Designing a minibinder for a DUF2958 domain-containing protein

Aromatic side chains gain from being covered, while charged ones pay a price for leaving water unless they find a partner. The chosen site on this DUF2958 domain-containing protein mixed both kinds, with tryptophans and phenylalanines lying among acidic and basic residues. A 70-residue minibinder had to accommodate them on one surface.

The target sequence: MTRGAAPVLLWCRKTASQGGCVMALLTEEIKKSLPALYSQEENKAPLARARFIDSLGDWSWYAIEFDGDNLFFGLVLGFERELGYFTLSEFEEVNQKAGFDRIQLDPDFTPVSVHEIQR

The starting binder: QYSELSLKLMLSDELYNVLKKIKDKSGKKPSEELVVKVGKQVLDQFQKENGVTLKVSDQGFKNFSDWFNQ

A model of the two together, with the target as the first chain:
């Protein structure tokens, strides 16, 4: 059972192809903390307020802005360090293909300036 | 129909699988130069197979090499 009081266990989502509950990637606390898309354009040192981690590899994602639903703007550390857009639904698709929580919300992350994030 | 993020992550997975096989057969960690060379070959093939265009710099493959060989 994945429904509980823990921040990363907000709700259970089931798909017909998987037959089980997928752990929530995003807490309500973090949703509320993320400013709207484009709101940080004039901020030369915006804060990353959430981190997603690839548990199998070297990839990580740092959310700066969120549309309240699906679309993030933030920093992506993949092959290269890039600012860009990514989506909650893309993370869900990766986890569905993997059959486990490959992409995870980092529970220990505290907000930091994008400029302090190394690659 | 995959996003650029998902395609690059899939490419990363394919490169890992190829380099793992090379490492297992040779018994040695691949050099940075070999990782970059193989990375470009895997990228070319991935683009053809999926009908997509992706860009990964030499530095991107060097970053992968650092991670793969840690």
């Amino acid at each position: 059972m994945t429904r509980g009081a823990a921040p990363v266990l907000l709700w259970c989502r089931k798909t017909a192809s998987q037959g089980g509950c997928v752990m929530a990637l995003l807490t309500e606390e973090i949703k509320k903390s993320l400013p709207a898309l484009y709101s940080q354009e004039e901020n030369k040192a915006p804060l990353a307020r959430a981190r997603f981690i690839d548990s199998l590899g070297d990839w990580s994602w740092y959310a700066i802005e969120f549309d309240g639903d699906n679309l993030f703007f933030g920093l992506v550390l993949g092959f290269e360090r890039e600012l860009g857009y990514f989506t909650l639904s893309e993370f869900e698709e990766v986890n569905q293909k993997a059959g486990f929580d490959r992409i995870q919300l980092d529970p220990d992350f505290t907000p930091v300036s994008v400029h302090e994030i190394q690659r | 129909q995959y996003s650029e993020l998902s395609l690059k992550l899939m490419l990363s997975d394919e490169l890992y699988n190829v380099l793992k096989k090379i490492k297992d057969k040779s018994g040695k960690k691949p050099s940075e130069e070999l990782v970059v060379k193989v990375g470009k070959q895997v990228l070319d093939q991935f683009q053809k197979e999926n009908g997509v265009t992706l860009k990964v710099s030499d530095q991107g493959f060097k970053n992968f090499s650092d991670w793969f060989n840690q």

In the starting design, the binder's first helix lay against target W59, W61 and F79, while a loop and the third helix approached F79 and its neighbors. Each variant made one substitution in the best design so far. The structures and effects on binding were all predictions, presumably reasonable ones, and none was measured.

1. L15A shortened a leucine in the binder's first helix that only grazed target F79. Benchmarked against the starting design, the variant ranked lower for predicted binding. A15 had no lasting contact with the target. Binder Y2 picked up target E93 and binder S3 gained a backbone hydrogen bond to E90, but binder L5 lost touch with W59, W61 and E90. The leucine may have helped position the helix.

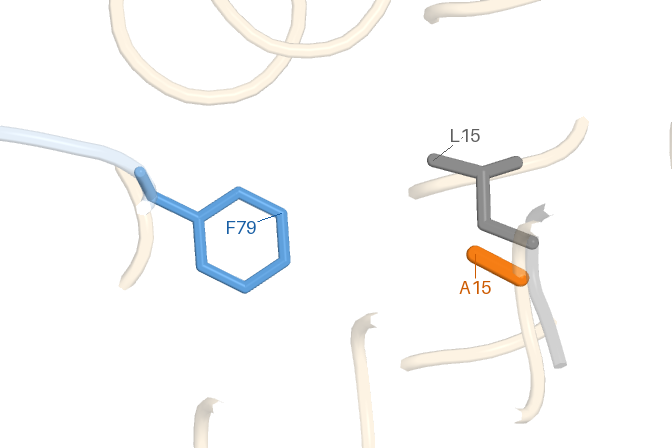
L15A near target F79, with the old side chain in gray, the new one in orange and target residues in blue. The close-ups each come from a single predicted structure, whose polar contacts are dashed; the text counts only contacts that most of the models share.

2. L5E put a carboxylate in place of a first-helix leucine that rested against target W59, W61, E90 and F91. Our model estimated that it greatly diminished binding. The variant could not be placed on the target with confidence, so its contacts were unknown. Burying a charge among aromatic rings, next to the like charge of E90, was probably too costly.

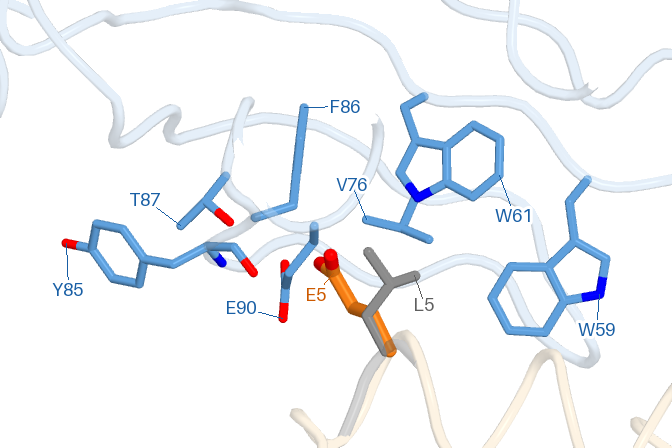
L5E laid onto the earlier design's pose, with target residues including W59, W61 and E90.

3. Next came D13E, which lengthened a first-helix aspartate that formed a salt bridge with target R102. Predicted binding was diminished by it. E13 still made the bridge, so the contacts did not explain the drop. Perhaps the longer, more flexible side chain held its charge in place less well.

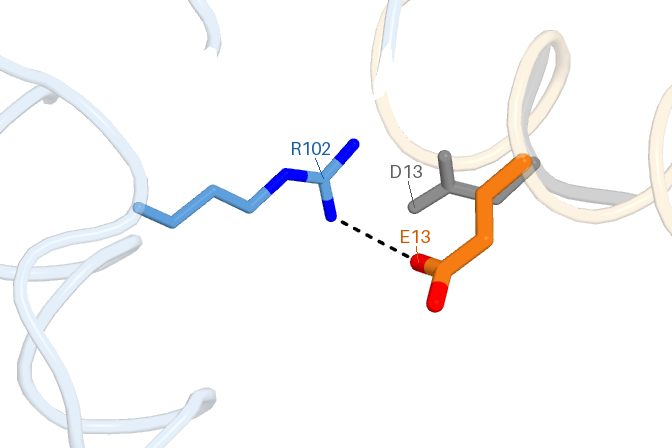
D13E beside target R102.

4. D13A removed the carboxylate that paired with target R102. The expected effect on this binder was much lower affinity. A13 only brushed the arginine. Binder K8 gained contact with target F79 and S12 with W59, while L5 lost E90 and L9 lost V94. Losing the salt bridge likely did the damage, and may have let the helix shift.

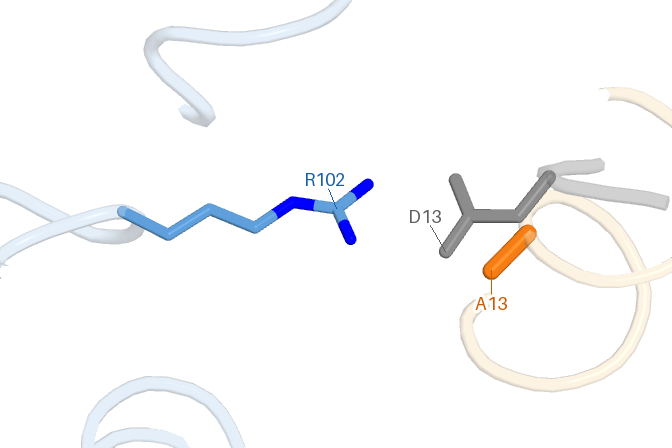
D13A beside target R102.

5. D13Q replaced the same aspartate, the partner of target R102, with a neutral amide. Against the best design so far, still the starting one, this variant ranked far lower for predicted binding. Q13 made only glancing contact with target L56 and R102. Together, the substitutions here suggested that negative charge mattered most, with aspartate's shorter reach a further advantage.

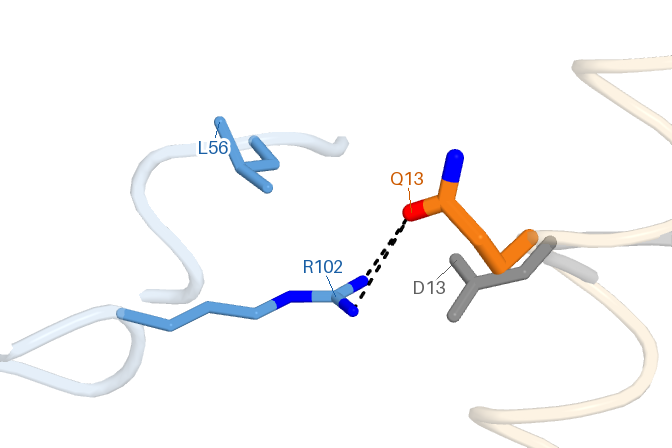
D13Q with target L56 and R102.

6. L5V put a smaller, branched side chain where leucine met target W59, W61, E90 and F91. Our model estimated that it left binding about the same. V5 kept W61 and E90 but lost the other two, while binder L9 gained contact with W61. The pocket seemed to tolerate a smaller nonpolar residue, perhaps because its neighbor took up the slack. Leucine stayed.

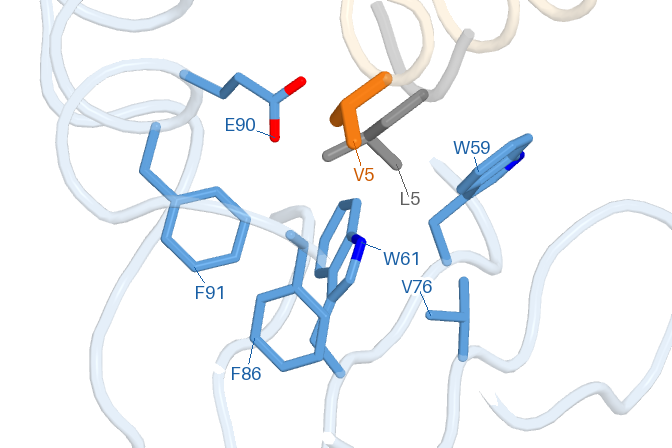
L5V among target residues including W59, W61, E90 and F91.

7. L5M tried an unbranched nonpolar side chain in place of that leucine, again at target W59, W61, E90 and F91. Binding was predicted to be enhanced by it, and the variant became the best design so far. M5 touched W61, E90 and F91, though not W59, so added contacts did not account for the gain. Flexible methionine may have fitted the pocket more comfortably than leucine or valine while still keeping charge out of it.

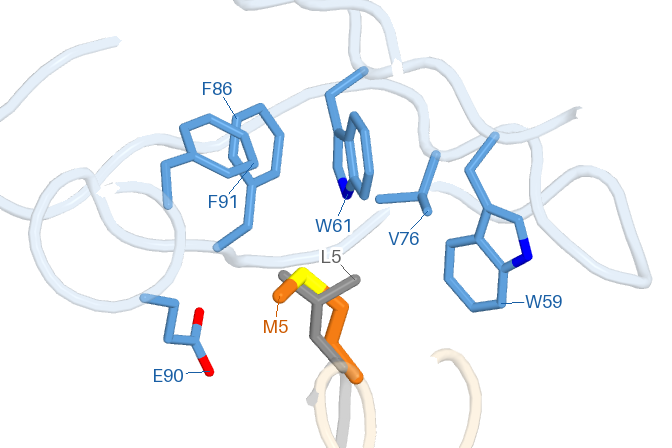
L5M among target residues including W59, W61, E90 and F91.

8. W67H, made with M5 now in place, shrank a third-helix tryptophan that lay against G57 and D58 in a target loop. In the model, it lowered the binder's affinity. H67 kept D58 but lost G57, while binder Y2 gained contact with target E93. Glycine leaves its backbone exposed, and the broad tryptophan ring probably covered it better than histidine could.

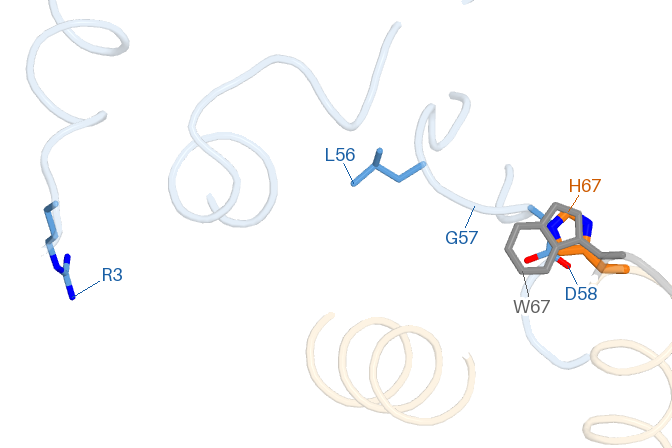
W67H by the target loop containing L56, G57 and D58.

9. F64I exchanged a third-helix phenylalanine that pressed against target F79 for an aliphatic residue. Compared with the best design so far, it ranked lower for predicted binding. I64 still touched F79, but binder L9 lost a contact it had been making with target R102. A flat ring may have suited F79 better, and isoleucine's branching near the backbone could also have disturbed the binder's own packing.

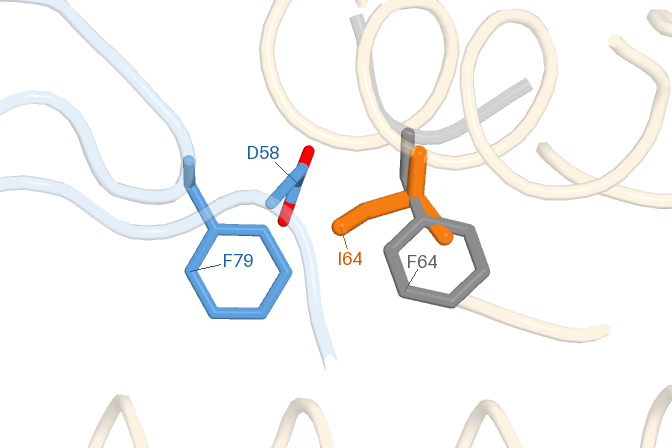
F64I with target D58 and F79.

10. N63L made a third-helix position nonpolar, where asparagine had hydrogen-bonded to the backbone of target F79. Our model estimated that binding was diminished. L63 only skimmed F79 and R119. Binder S6 gained a hydrogen bond to target E90, and L9 lost R102. Although the bond to F79 was gone, the cost may have come from setting a greasy side chain in polar surroundings.

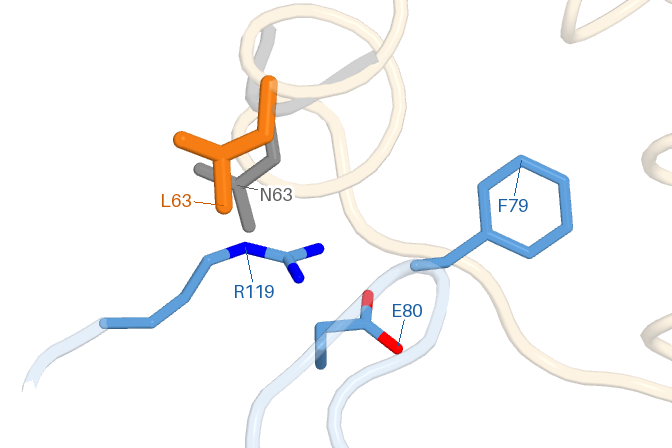
N63L with target F79, E80 and R119.

11. Y2E changed a tyrosine in the binder's opening loop that had no stable contact with the target. Predicted binding was essentially unaffected, and tyrosine was kept. E2 formed a salt bridge with target K97 but also came close to the like charge of E93. The attraction and repulsion plausibly canceled.

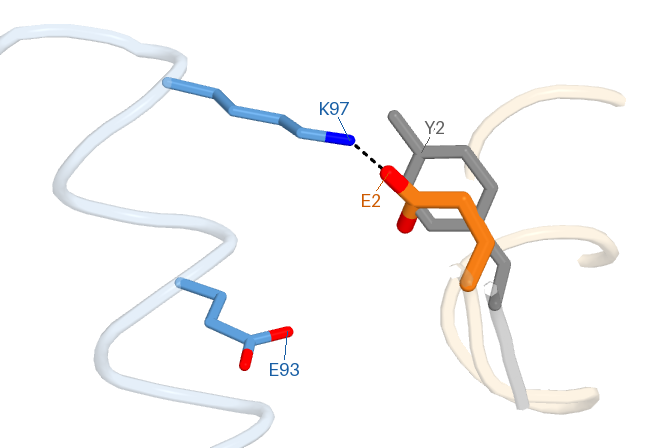
Y2E with target E93 and K97.

12. Y16E replaced a first-helix tyrosine that leaned on target R3. For this binder, the computed result was little change in affinity, and the substitution was not adopted. E16 made no salt bridge with R3 and only grazed target L56. The tyrosine's contact had apparently contributed little.

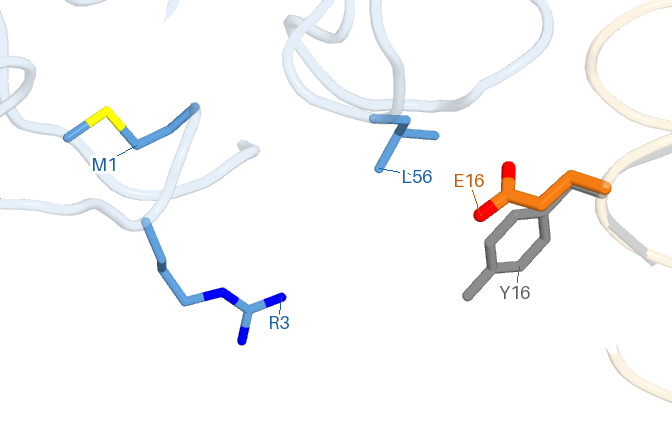
Y16E with target M1, R3 and L56.

13. N63D swapped the asparagine that bonded to the backbone of target F79 for a charged residue of similar shape. Benchmarked against the best design so far, it ranked about equally for predicted binding, and asparagine stayed. Like leucine, D63 lost the hydrogen bond and had only faint contact with F79 and R119. That bond therefore seemed dispensable. A small polar side chain may have been enough, with aspartate perhaps helped by the positive charge of R119.

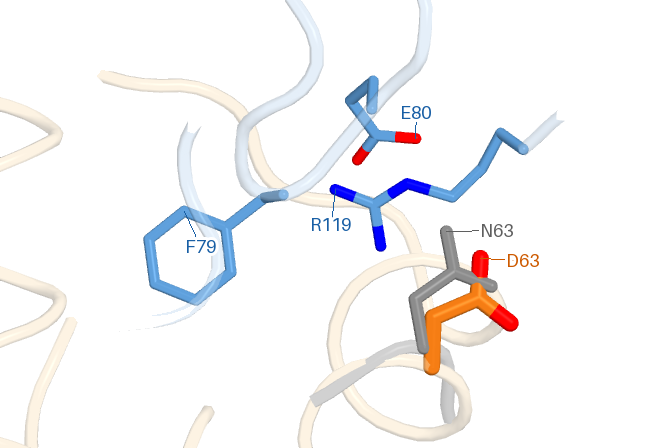
N63D with target F79, E80 and R119.

14. L15T put a small polar residue in place of the first-helix leucine at the fringe of target F79. Our model estimated that it weakened binding. T15, like alanine before it, made no persistent contact with the target. Both results suggested that leucine's bulk was useful, perhaps in supporting the binder's fold, since its direct contact was so slight.

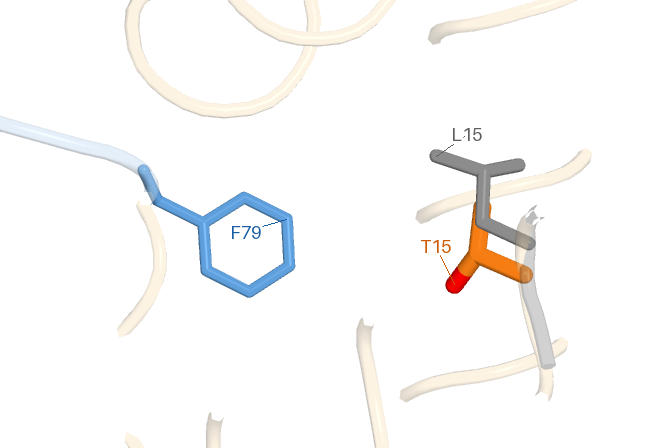
L15T near target F79.

15. L9Y introduced a ring and a hydroxyl where a first-helix leucine touched target W59, V94 and R102. Predicted binding was enhanced, and this variant, carrying both M5 and Y9, became the best design so far. Y9 lay against D54, W59, W61 and V94 and hydrogen-bonded to D54 and R102. Binder Y2 also engaged target E93 and S3 gained a backbone hydrogen bond to E90, while M5 lost W61 and E90. Tyrosine likely suited this mixed pocket because its ring could cover the nonpolar part while its hydroxyl reached the charged residues.

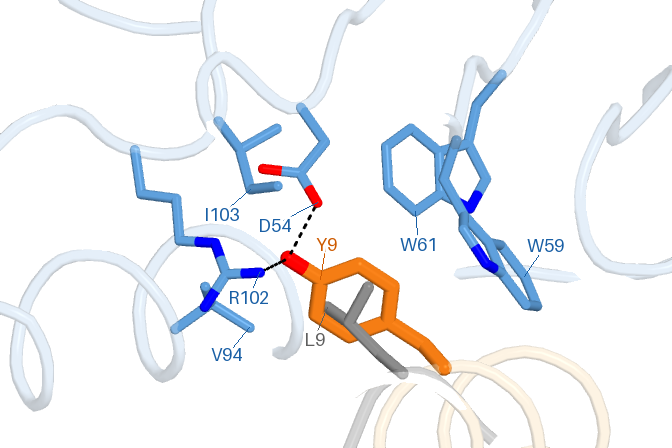
L9Y among target residues including D54, W59, W61, V94 and R102.

16. K55F placed an aromatic ring in a binder loop, where lysine had only fleeting contact with target E80. The predicted effect was to keep affinity about where it was, so lysine remained. F55 found no regular partner on the target. The position probably sat too far out for either side chain to matter much.

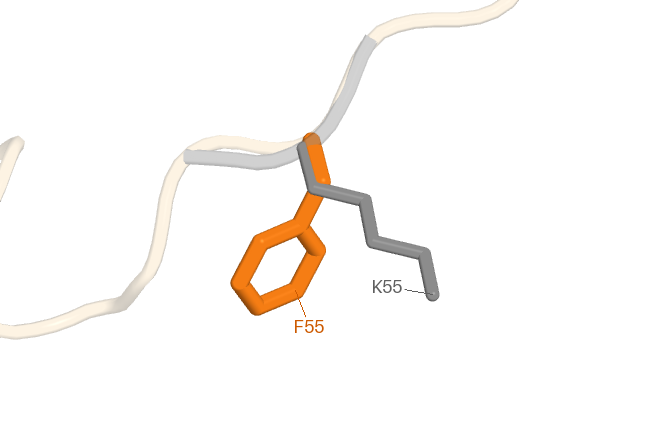
K55F, with no target residue close enough to be drawn.

17. F61Y added a hydroxyl to a third-helix phenylalanine that rested on target F79. Set against the best design so far, the variant ranked about equally for predicted binding and was not carried forward. Y61 kept the contact and made no hydrogen bond to the target. The shared ring presumably did the work.

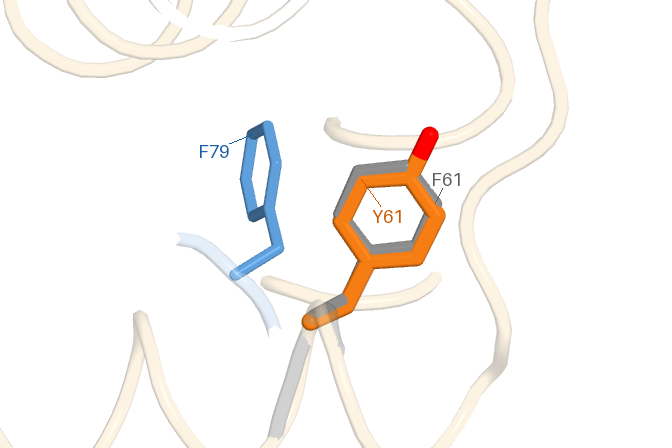
F61Y beside target F79, with the old binder laid onto the new pose.

18. S12V replaced a first-helix serine that hydrogen-bonded to target W59 and nestled against W59 and F79. Our model estimated that it sharply diminished binding. V12 still touched both rings but could not make the hydrogen bond. Binder K8 gained contact with F79, and S57 lost its backbone hydrogen bond to target E80. Besides removing the hydroxyl, the bulkier valine may have crowded a tight spot and nudged the binder's loop out of position.

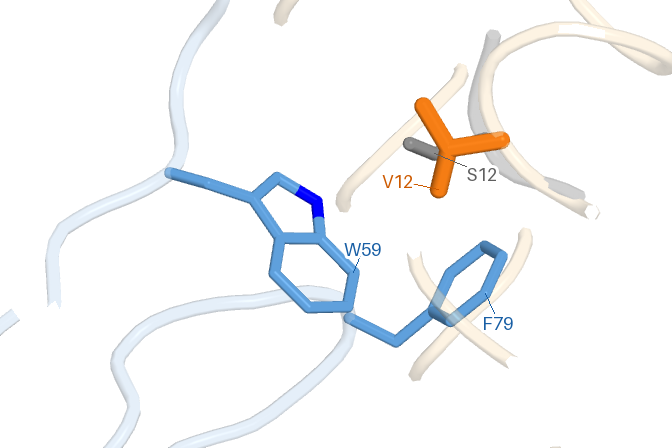
S12V with target W59 and F79.

The best design overall carried L5M and L9Y. It ranked far above the start for predicted binding, and its interface was modelled with confidence.

The final binder: QYSEMSLKYMLSDELYNVLKKIKDKSGKKPSEELVVKVGKQVLDQFQKENGVTLKVSDQGFKNFSDWFNQ

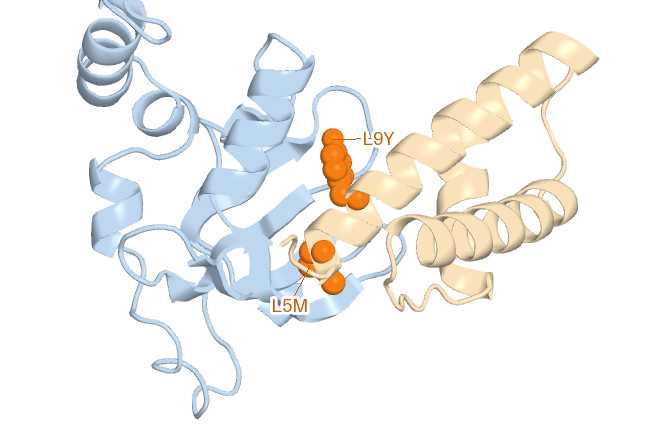
The final complex, with the target in pale blue, the binder in pale orange and the side chains that differ from the start as orange spheres.

The predictions favored a first helix that met the target's tryptophans with nonpolar surface and supplied partners for the polar groups around them. Binder position 5 needed a nonpolar side chain, with methionine the best of those tried, and it ended up against target V76 and E82. Position 9 favored tyrosine, reaching across W59 and W61 to D54 and R102. Position 12 favored a small serine bonded to W59, and position 13 an aspartate paired with R102.

Around target F79, the predictions favored phenylalanine at binder position 64, either phenylalanine or tyrosine at 61, a small polar residue at 63 and leucine at 15. Tryptophan at 67 was preferred for covering target G57 and D58. Binder positions 2, 16 and 55 tolerated the substitutions tried. The changes predicted to cost the most, and so the first to avoid, were a negative charge at 5, valine at 12 and loss of the charge at 13.